The target was the SHSP domain-containing protein from Cohnella ginsengisoli.

Target sequence: MRRHFSALAKAMNKLPDWIQDHPEALKTKGLSTTLTLTDTQLNEFLRAQSELLKDFTIAFKPNLLSLQGRSGSMEVAVTGTYTVENEPKNAIMFHMDTLVFNGLTLPDTTRDDLVRDFDLGFYPQQVMAYLKADSVNLEDGKLVVKLKIGK

Starting binder sequence: MSIEIKAFLIFRLLKSIFPLVILAQGDGEEAEKLKKEFIKDFKKKEKKLEKVLKDGNAEEYLKEFKN

Predicted starting complex, target first:
């Protein structure tokens, strides 16, 4: 069981993120360095574009991301938050606080073992060499990311 | 479906949020083209994962990434 997750995580971590191959996506933003995603936009994407995730709902609250839904017969819930990290390199990191399956909160050690093998970071420098995350904020109904140019 | 495979599905969703942050910003023809390309990639990977969920065999999914 655990071997399949670790193998899948390693495979996904080796694949370039789609955005790494499409830096021009940042240029369609214009001159703005502040990027906003609402939980409405995210949930509309899930309903419209995902067969596996259409029954999931994400909520953005002050310093809290919550996710809840059903995958087959299993109910799933997640909570966590984002930080900007600067070492070893600049990243926006998701820190998972709780992982719940069918009402059973996984022990912290089990959750951390799963998270360790799957890199939940986004690295702006992989998209553009001088691009850095300045801040990430979860607010009521939205995720706000500020980017900057720097070495 | 095993708990690990279901966890992988959730982690994959979380990994996809930042590309969506970027793609939600753009207007116009090029921005819409990029959104469509992201959606196509997202759906392709989802179909491969769906087969793993039905078959319970992660090895087929992993073969697609070793090339």
């Amino acid at each position: 069981m655990r071997r399949h997750f670790s193998a899948l995580a390693k495979a996904m971590n080796k694949l370039p993120d789609w955005i790494q191959d499409h830096p021009e996506a940042l240029k369609t933003k214009g001159l703005s360095t502040t990027l906003t995603l609402t939980d409405t936009q995210l949930n509309e994407f899930l309903r419209a574009q995902s067969e596996l995730l259409k029954d999931f709902t994400i909520a953005f609250k002050p310093n809290l991301l919550s996710l809840q839904g059903r995958s087959g017969s299993m109910e799933v819930a997640v909570t966590g938050t984002y930080t900007v990290e600067n070492e070893p390199k600049n990243a926006i990191m998701f820190h998972m606080d709780t992982l719940v399956f069918n009402g059973l909160t996984l022990p912290d050690t089990t959750r951390d073992d799963l998270v360790r093998d799957f890199d939940l970071g986004f690295y702006p420098q992989q998209v553009m060499a001088y691009l850095k995350a300045d801040s990430v904020n979860l607010e009521d109904g939205k995720l706000v990311v500020k980017l900057k140019i720097g070495k | 479906m095993s708990i690990e495979i279901k966890a992988f599905l959730i982690f994959r969703l979380l990994k996809s949020i930042f590309p969506l942050v970027i793609l939600a910003q753009g207007d116009g023809e090029e921005a819409e083209k990029l959104k469509k390309e992201f959606i196509k990639d997202f759906k392709k990977k989802e179909k491969k994962l769906e087969k793993v969920l039905k078959d319970g065999n992660a090895e087929e999914y992993l073969k697609e990434f070793k090339n």

All structures and changes in binding described here were predicted by computation, not measured.

The first candidate carried Tyr61Phe, which our model estimated to diminish binding relative to the starting design, the initial reference. In the binder's third helix, Tyr61 had rested against target Leu8, whereas phenylalanine, lacking only the hydroxyl, found no lasting partner. Binder Ile10 also lost target Phe56 and Leu67, suggesting that the disturbance reached the first helix.

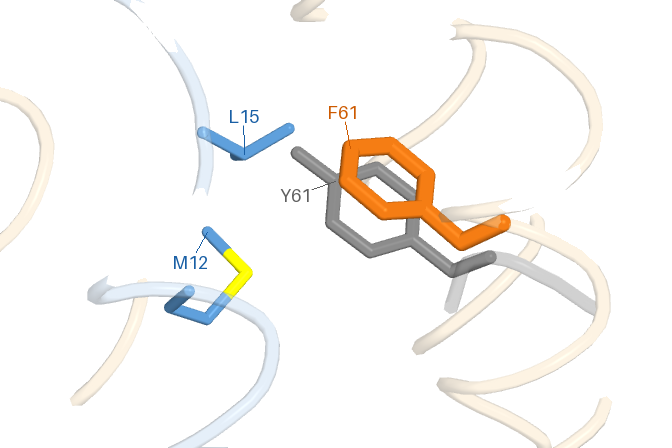
Tyr61Phe near target Met12 and Leu15, with the old binder overlaid on the new pose, the old side chain gray, the new one orange and target residues blue. Here and below, any dashes link polar atoms that lie close in one sampled model; the discussion ignores those that don't recur across predictions.

The pair Leu13Phe and Ile17Glu, both in the first helix, was predicted to weaken binding. Leu13 had nestled among target Leu46, Leu53, Ile58 and Leu67, but in the candidate's different pose phenylalanine retained only Leu53. Glu17 lost the contact that isoleucine had made with target Leu42. Burying a carboxylate among nonpolar groups is costly, although this candidate could not separate the two substitutions.

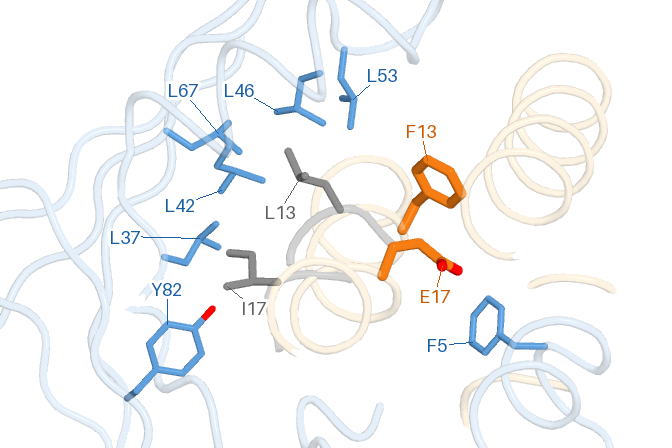
Leu13Phe and Ile17Glu with target residues including Leu42, Leu46, Leu53 and Leu67.

With Asp41Met in the second helix, the complex was expected to be much less stable. Asp41 had lain against target Trp18, and the methionine candidate could not be placed reliably on the target. The old contact alone did not explain so large an effect.

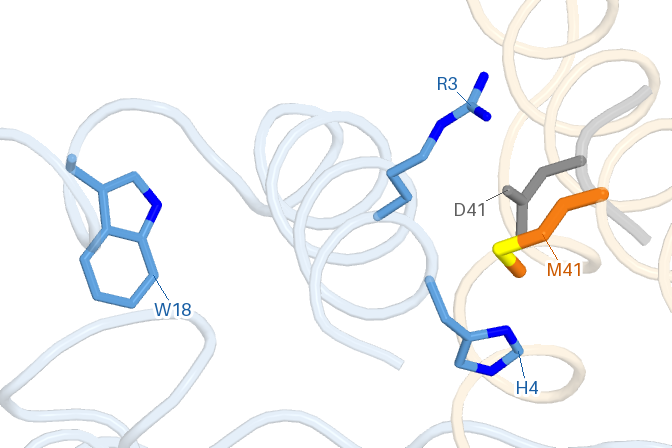
Asp41Met with target Arg3, His4 and Trp18.

Given Phe8Arg, the next candidate was expected to fall far short of the reference. From the first helix, Phe8 had gathered target Phe5, Leu8, Met12 and Phe118 around its ring, while arginine merely grazed target Leu114. In this sequence, the charged side chain apparently did not compensate for the lost nonpolar contacts.

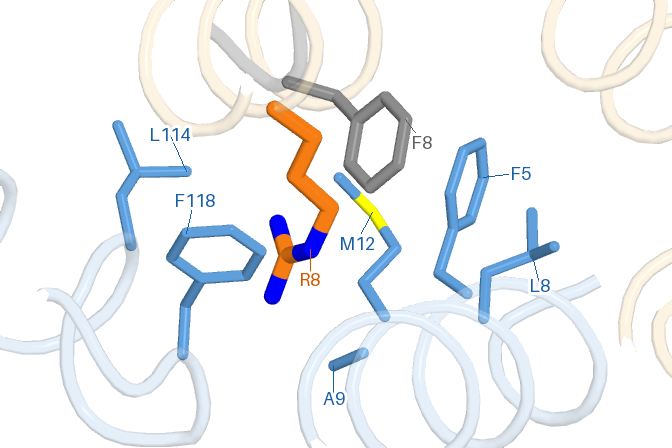
Phe8Arg with target residues including Phe5, Leu8, Met12, Leu114 and Phe118.

Our model estimated that Gln25Asn boosted binding. At the end of the first helix, the shorter amide gave up target Lys29 but kept both the contact with Leu35 and the hydrogen bond to the Thr36 backbone. Binder Asp27 gained a main-chain hydrogen bond with target Thr28, perhaps because the chains could approach more closely. This candidate became the reference.

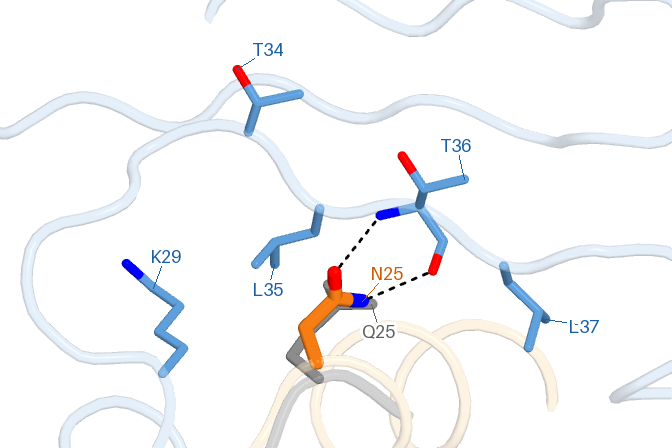
Gln25Asn with target Lys29, Thr34, Leu35, Thr36 and Leu37.

Ile17Gln had no appreciable effect on predicted binding, and the reference was retained. Glutamine preserved isoleucine's contact with target Leu42 and added a hydrogen bond to target Tyr82. That bond may have offset the cost of burying a neutral polar group.

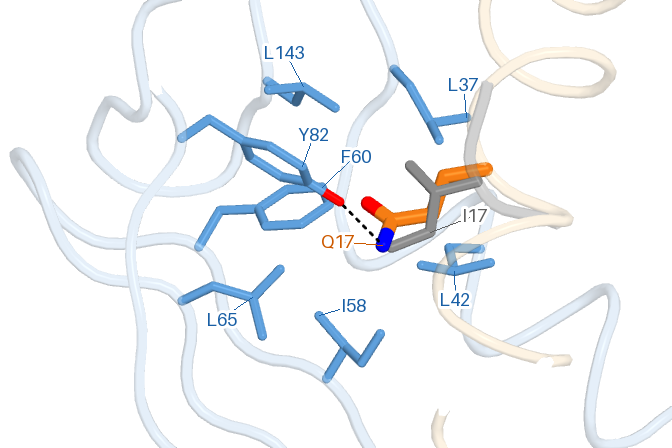
Ile17Gln with target residues including Leu42, Ile58 and Tyr82.

With Phe18Ile and Ala24Gln in the first helix, the modelled complex was about as stable as before. Isoleucine kept target Tyr82, Ile92 and Phe122 but, unlike the larger ring, did not reach Leu143 or Val145. Gln24 settled against target Leu37 and Gln41, which alanine had only brushed. Loss and gain may have cancelled, and neither substitution was kept.

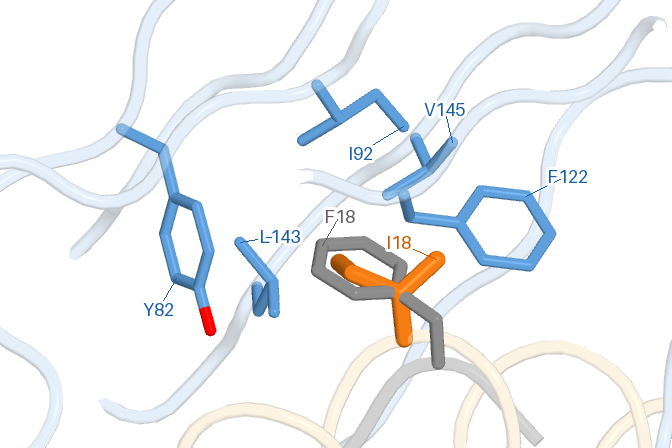
Phe18Ile with target Tyr82, Ile92, Phe122, Leu143 and Val145.

Given Leu13Phe and Leu20Tyr, the candidate was expected roughly to equal the reference, which remained in place. Phe13 now kept all of leucine's partners and added target Leu42. Further along the helix, Tyr20 also reached Leu42 while retaining target Leu37 and Phe45. A ring could therefore fit at position 13, hinting that glutamate had been the main difficulty in the earlier pair.

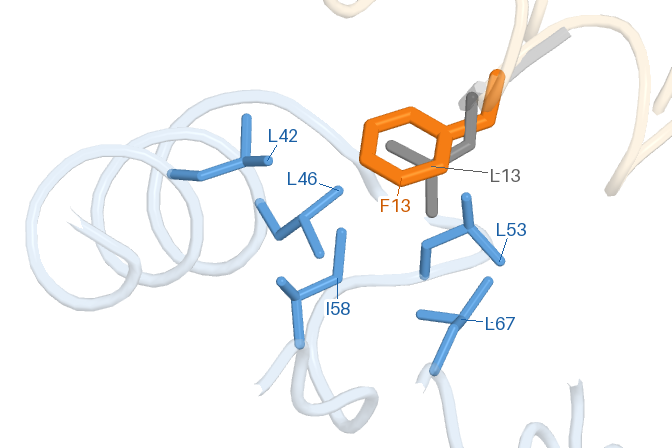
Leu13Phe with target Leu42, Leu46, Leu53, Ile58 and Leu67.

Our model estimated that Phe18Leu together with Glu46Asp diminished binding. Leu18, like isoleucine, lost target Leu143 and Val145. In the second helix, Glu46 had hydrogen-bonded to target Ser50 and to the backbone of Glu51 and Leu52. Aspartate, one methylene shorter, kept the serine bond but not those to the backbone. Either shortening could have contributed.

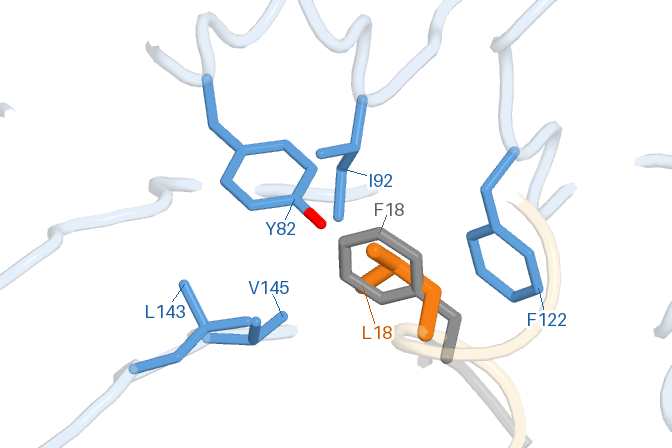
Phe18Leu with target Tyr82, Ile92, Phe122, Leu143 and Val145.

Asn67Lys left predicted binding essentially unchanged and was not adopted. Neither residue engaged the target consistently from the binder's C-terminus, so the added charge presumably faced solvent.

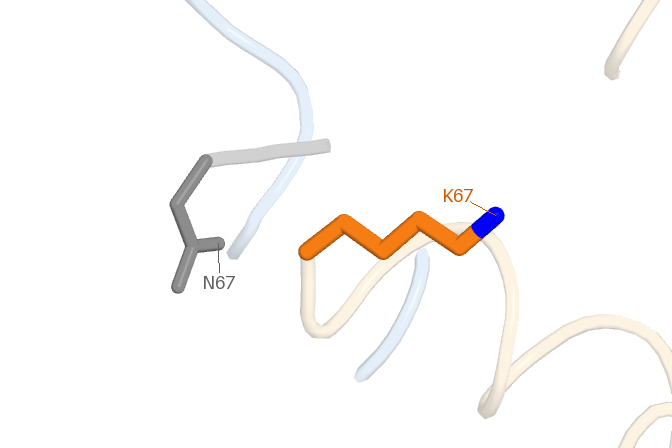
Asn67Lys, with the old binder overlaid on the new pose and no target residue near enough to draw.

When the binder acquired Lys6Arg and Glu46Asp, the computed stability of the complex stayed about the same, and the reference stood. Early in the first helix, Arg6 kept lysine's hydrogen bond to the target Ser71 backbone and its contact with Met74, but lost the Ser71 side-chain bond and the Phe101 contact. Asp46 again bonded to target Ser50 but not to the loop backbone, so those backbone bonds appeared dispensable in this combination.

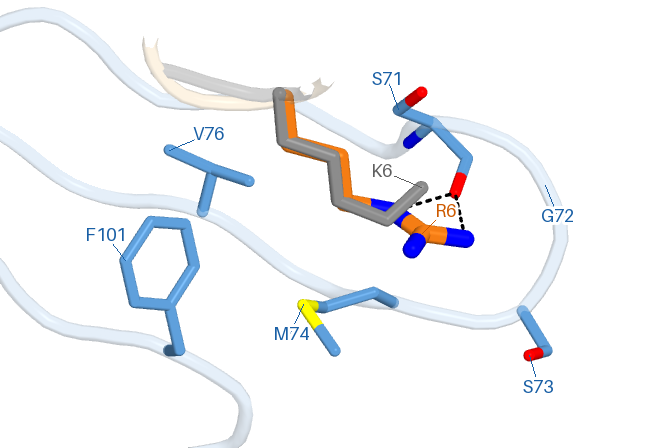
Lys6Arg with target residues including Ser71, Met74 and Phe101.

Given Leu9Val and Glu46Leu, the candidate was expected to bind less well than the reference. Leu9 had extended from the first helix to target Leu52 and Leu53, which the shorter valine no longer held. Leu46 touched target Gln49, Ser50 and Leu53, but its hydrocarbon side chain could form none of glutamate's hydrogen bonds. The two losses could not be weighed separately.

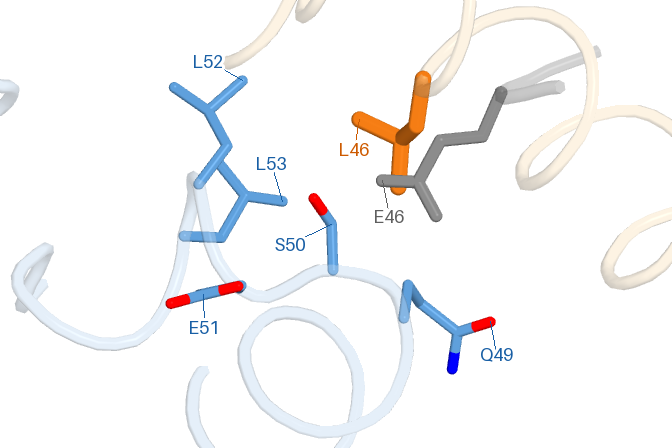
Glu46Leu with target Gln49, Ser50, Glu51, Leu52 and Leu53.

Our model estimated that Leu23Asn greatly diminished binding. Leu23, late in the first helix, had leaned on target Trp18, and with asparagine no dependable arrangement of the complex emerged. Asparagine is polar and a poorer helix former, so the binder's own fold may have suffered.

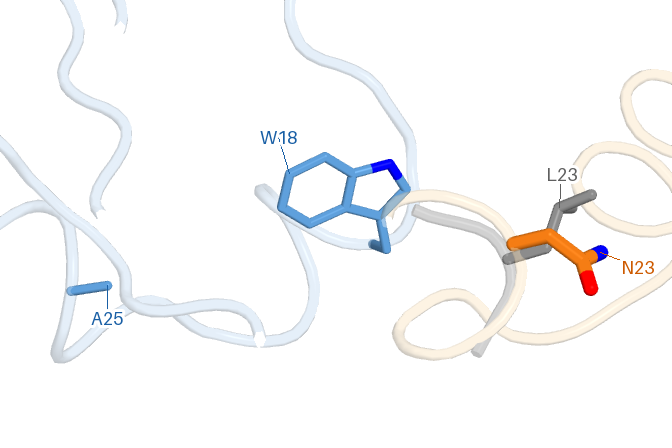
Leu23Asn with target Trp18 and Ala25.

Phe8Lys combined with Arg12Leu improved predicted binding. Lys8 retained target Phe118 but gave up the ring's contacts with Leu8 and Met12. Arg12 had only skimmed target Met12 and Phe118, and Leu12 had no persistent partner, so these contacts did not explain the gain. The positions lie one helical turn apart, and removing Arg12 may have avoided a crowding of positive charges present in the Phe8Arg candidate. Neither substitution was tested alone, and both entered the new reference.

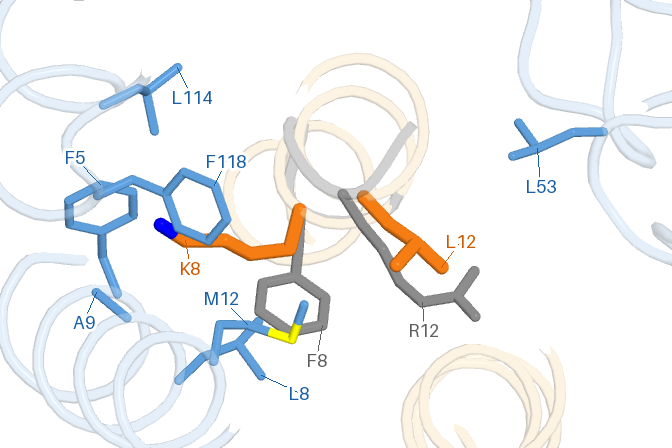
Phe8Lys and Arg12Leu with target residues including Leu8, Met12, Leu114 and Phe118.

With Phe18Pro, the complex was predicted to be about as stable as before, and the reference was kept. The pose shifted, and proline held target Ile92 and Phe122 while exchanging Val145 for Tyr82. Proline usually disrupts helices, but its nonpolar ring seemed acceptable here, possibly because binder Pro19 already interrupted the regular hydrogen bonding.

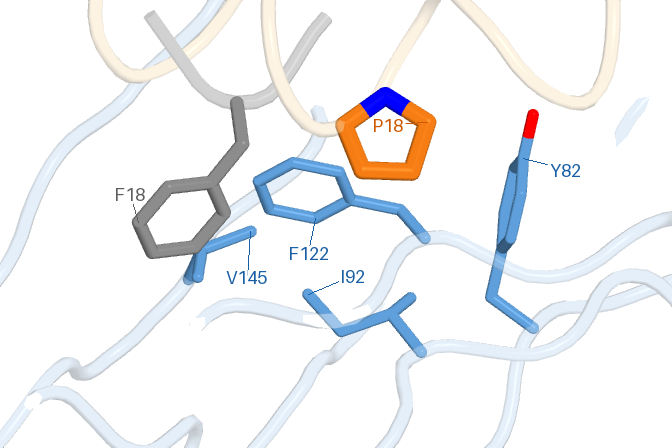
Phe18Pro with target Tyr82, Ile92, Phe122 and Val145.

Given Leu23Gly, the candidate was expected to fall far below the reference in binding. Neither glycine nor the leucine in this reference made a sustained target contact, so lost packing across the interface was not an evident cause. Glycine, like asparagine, favors helices less than leucine does, which again suggested a structural role for Leu23.

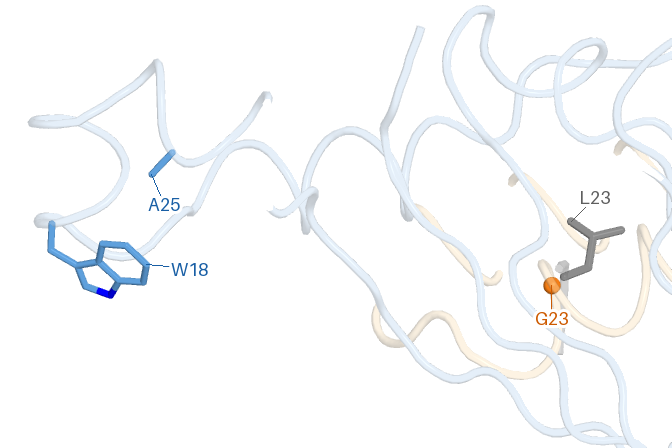
Leu23Gly with target Trp18 and Ala25.

Our model estimated that Glu50Lys with Asn67Lys did not noticeably change binding. In the second helix, Lys50 kept glutamate's contact with target Leu52 and formed a salt bridge with target Glu51, while Lys67 again found no partner. Exposed salt bridges often contribute little because water competes for both charges. Neither substitution was retained.

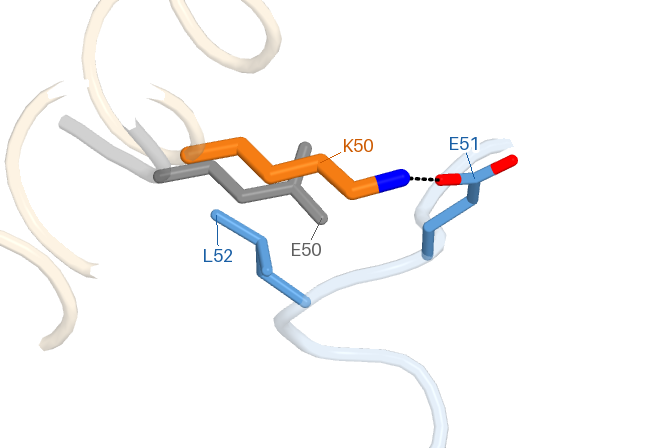
Glu50Lys with target Glu51 and Leu52.

The best design thus carried Phe8Lys, Arg12Leu and Gln25Asn. It was predicted to bind far better than the starting design, with a confidently modelled interface.

Final binder sequence: MSIEIKAKLIFLLLKSIFPLVILANGDGEEAEKLKKEFIKDFKKKEKKLEKVLKDGNAEEYLKEFKN

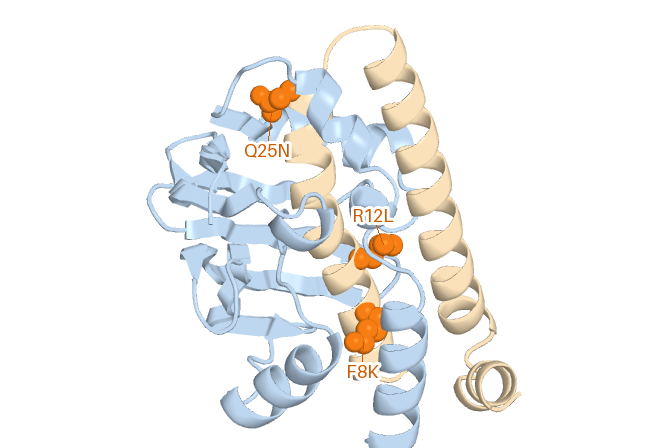
The final complex, with the target pale blue, the binder pale orange and the side chains that differ from the start shown as orange spheres.

For this target, the predictions favored a long, largely nonpolar face on the binder's first helix. Ile3, Leu9, Ile10, Phe11, Leu13 and Leu14 covered a surface that included target Leu53, Phe56, Leu67, Phe94, Leu114 and Phe118. Ile17, Phe18, Leu20 and Val21 continued it toward target Leu37, Leu42, Ile92 and Val145. Binder position 17 accepted a neutral amide and position 18 a smaller nonpolar residue, while positions 13 and 20 together accepted aromatic rings, all without predicted gain.

Polar side chains were favored at the margins, where binder Lys15 bonded to the backbone of target Asp119 and Gly121, and Asn25 to that of Thr36. In the binder's second helix, Phe38 and Phe42 covered target Phe45, Lys43 bonded to target Gln49, and a carboxylate at position 46 held target Ser50. Lysine at binder position 8 was favored in the company of Leu12.

The predictions argued most strongly against asparagine or glycine at binder position 23, methionine at 41, and arginine at 8 while Arg12 remained. They also disfavored Tyr61Phe and the pairs that put a charge at 17, shortened both 18 and 46, or shortened 9 while making 46 nonpolar.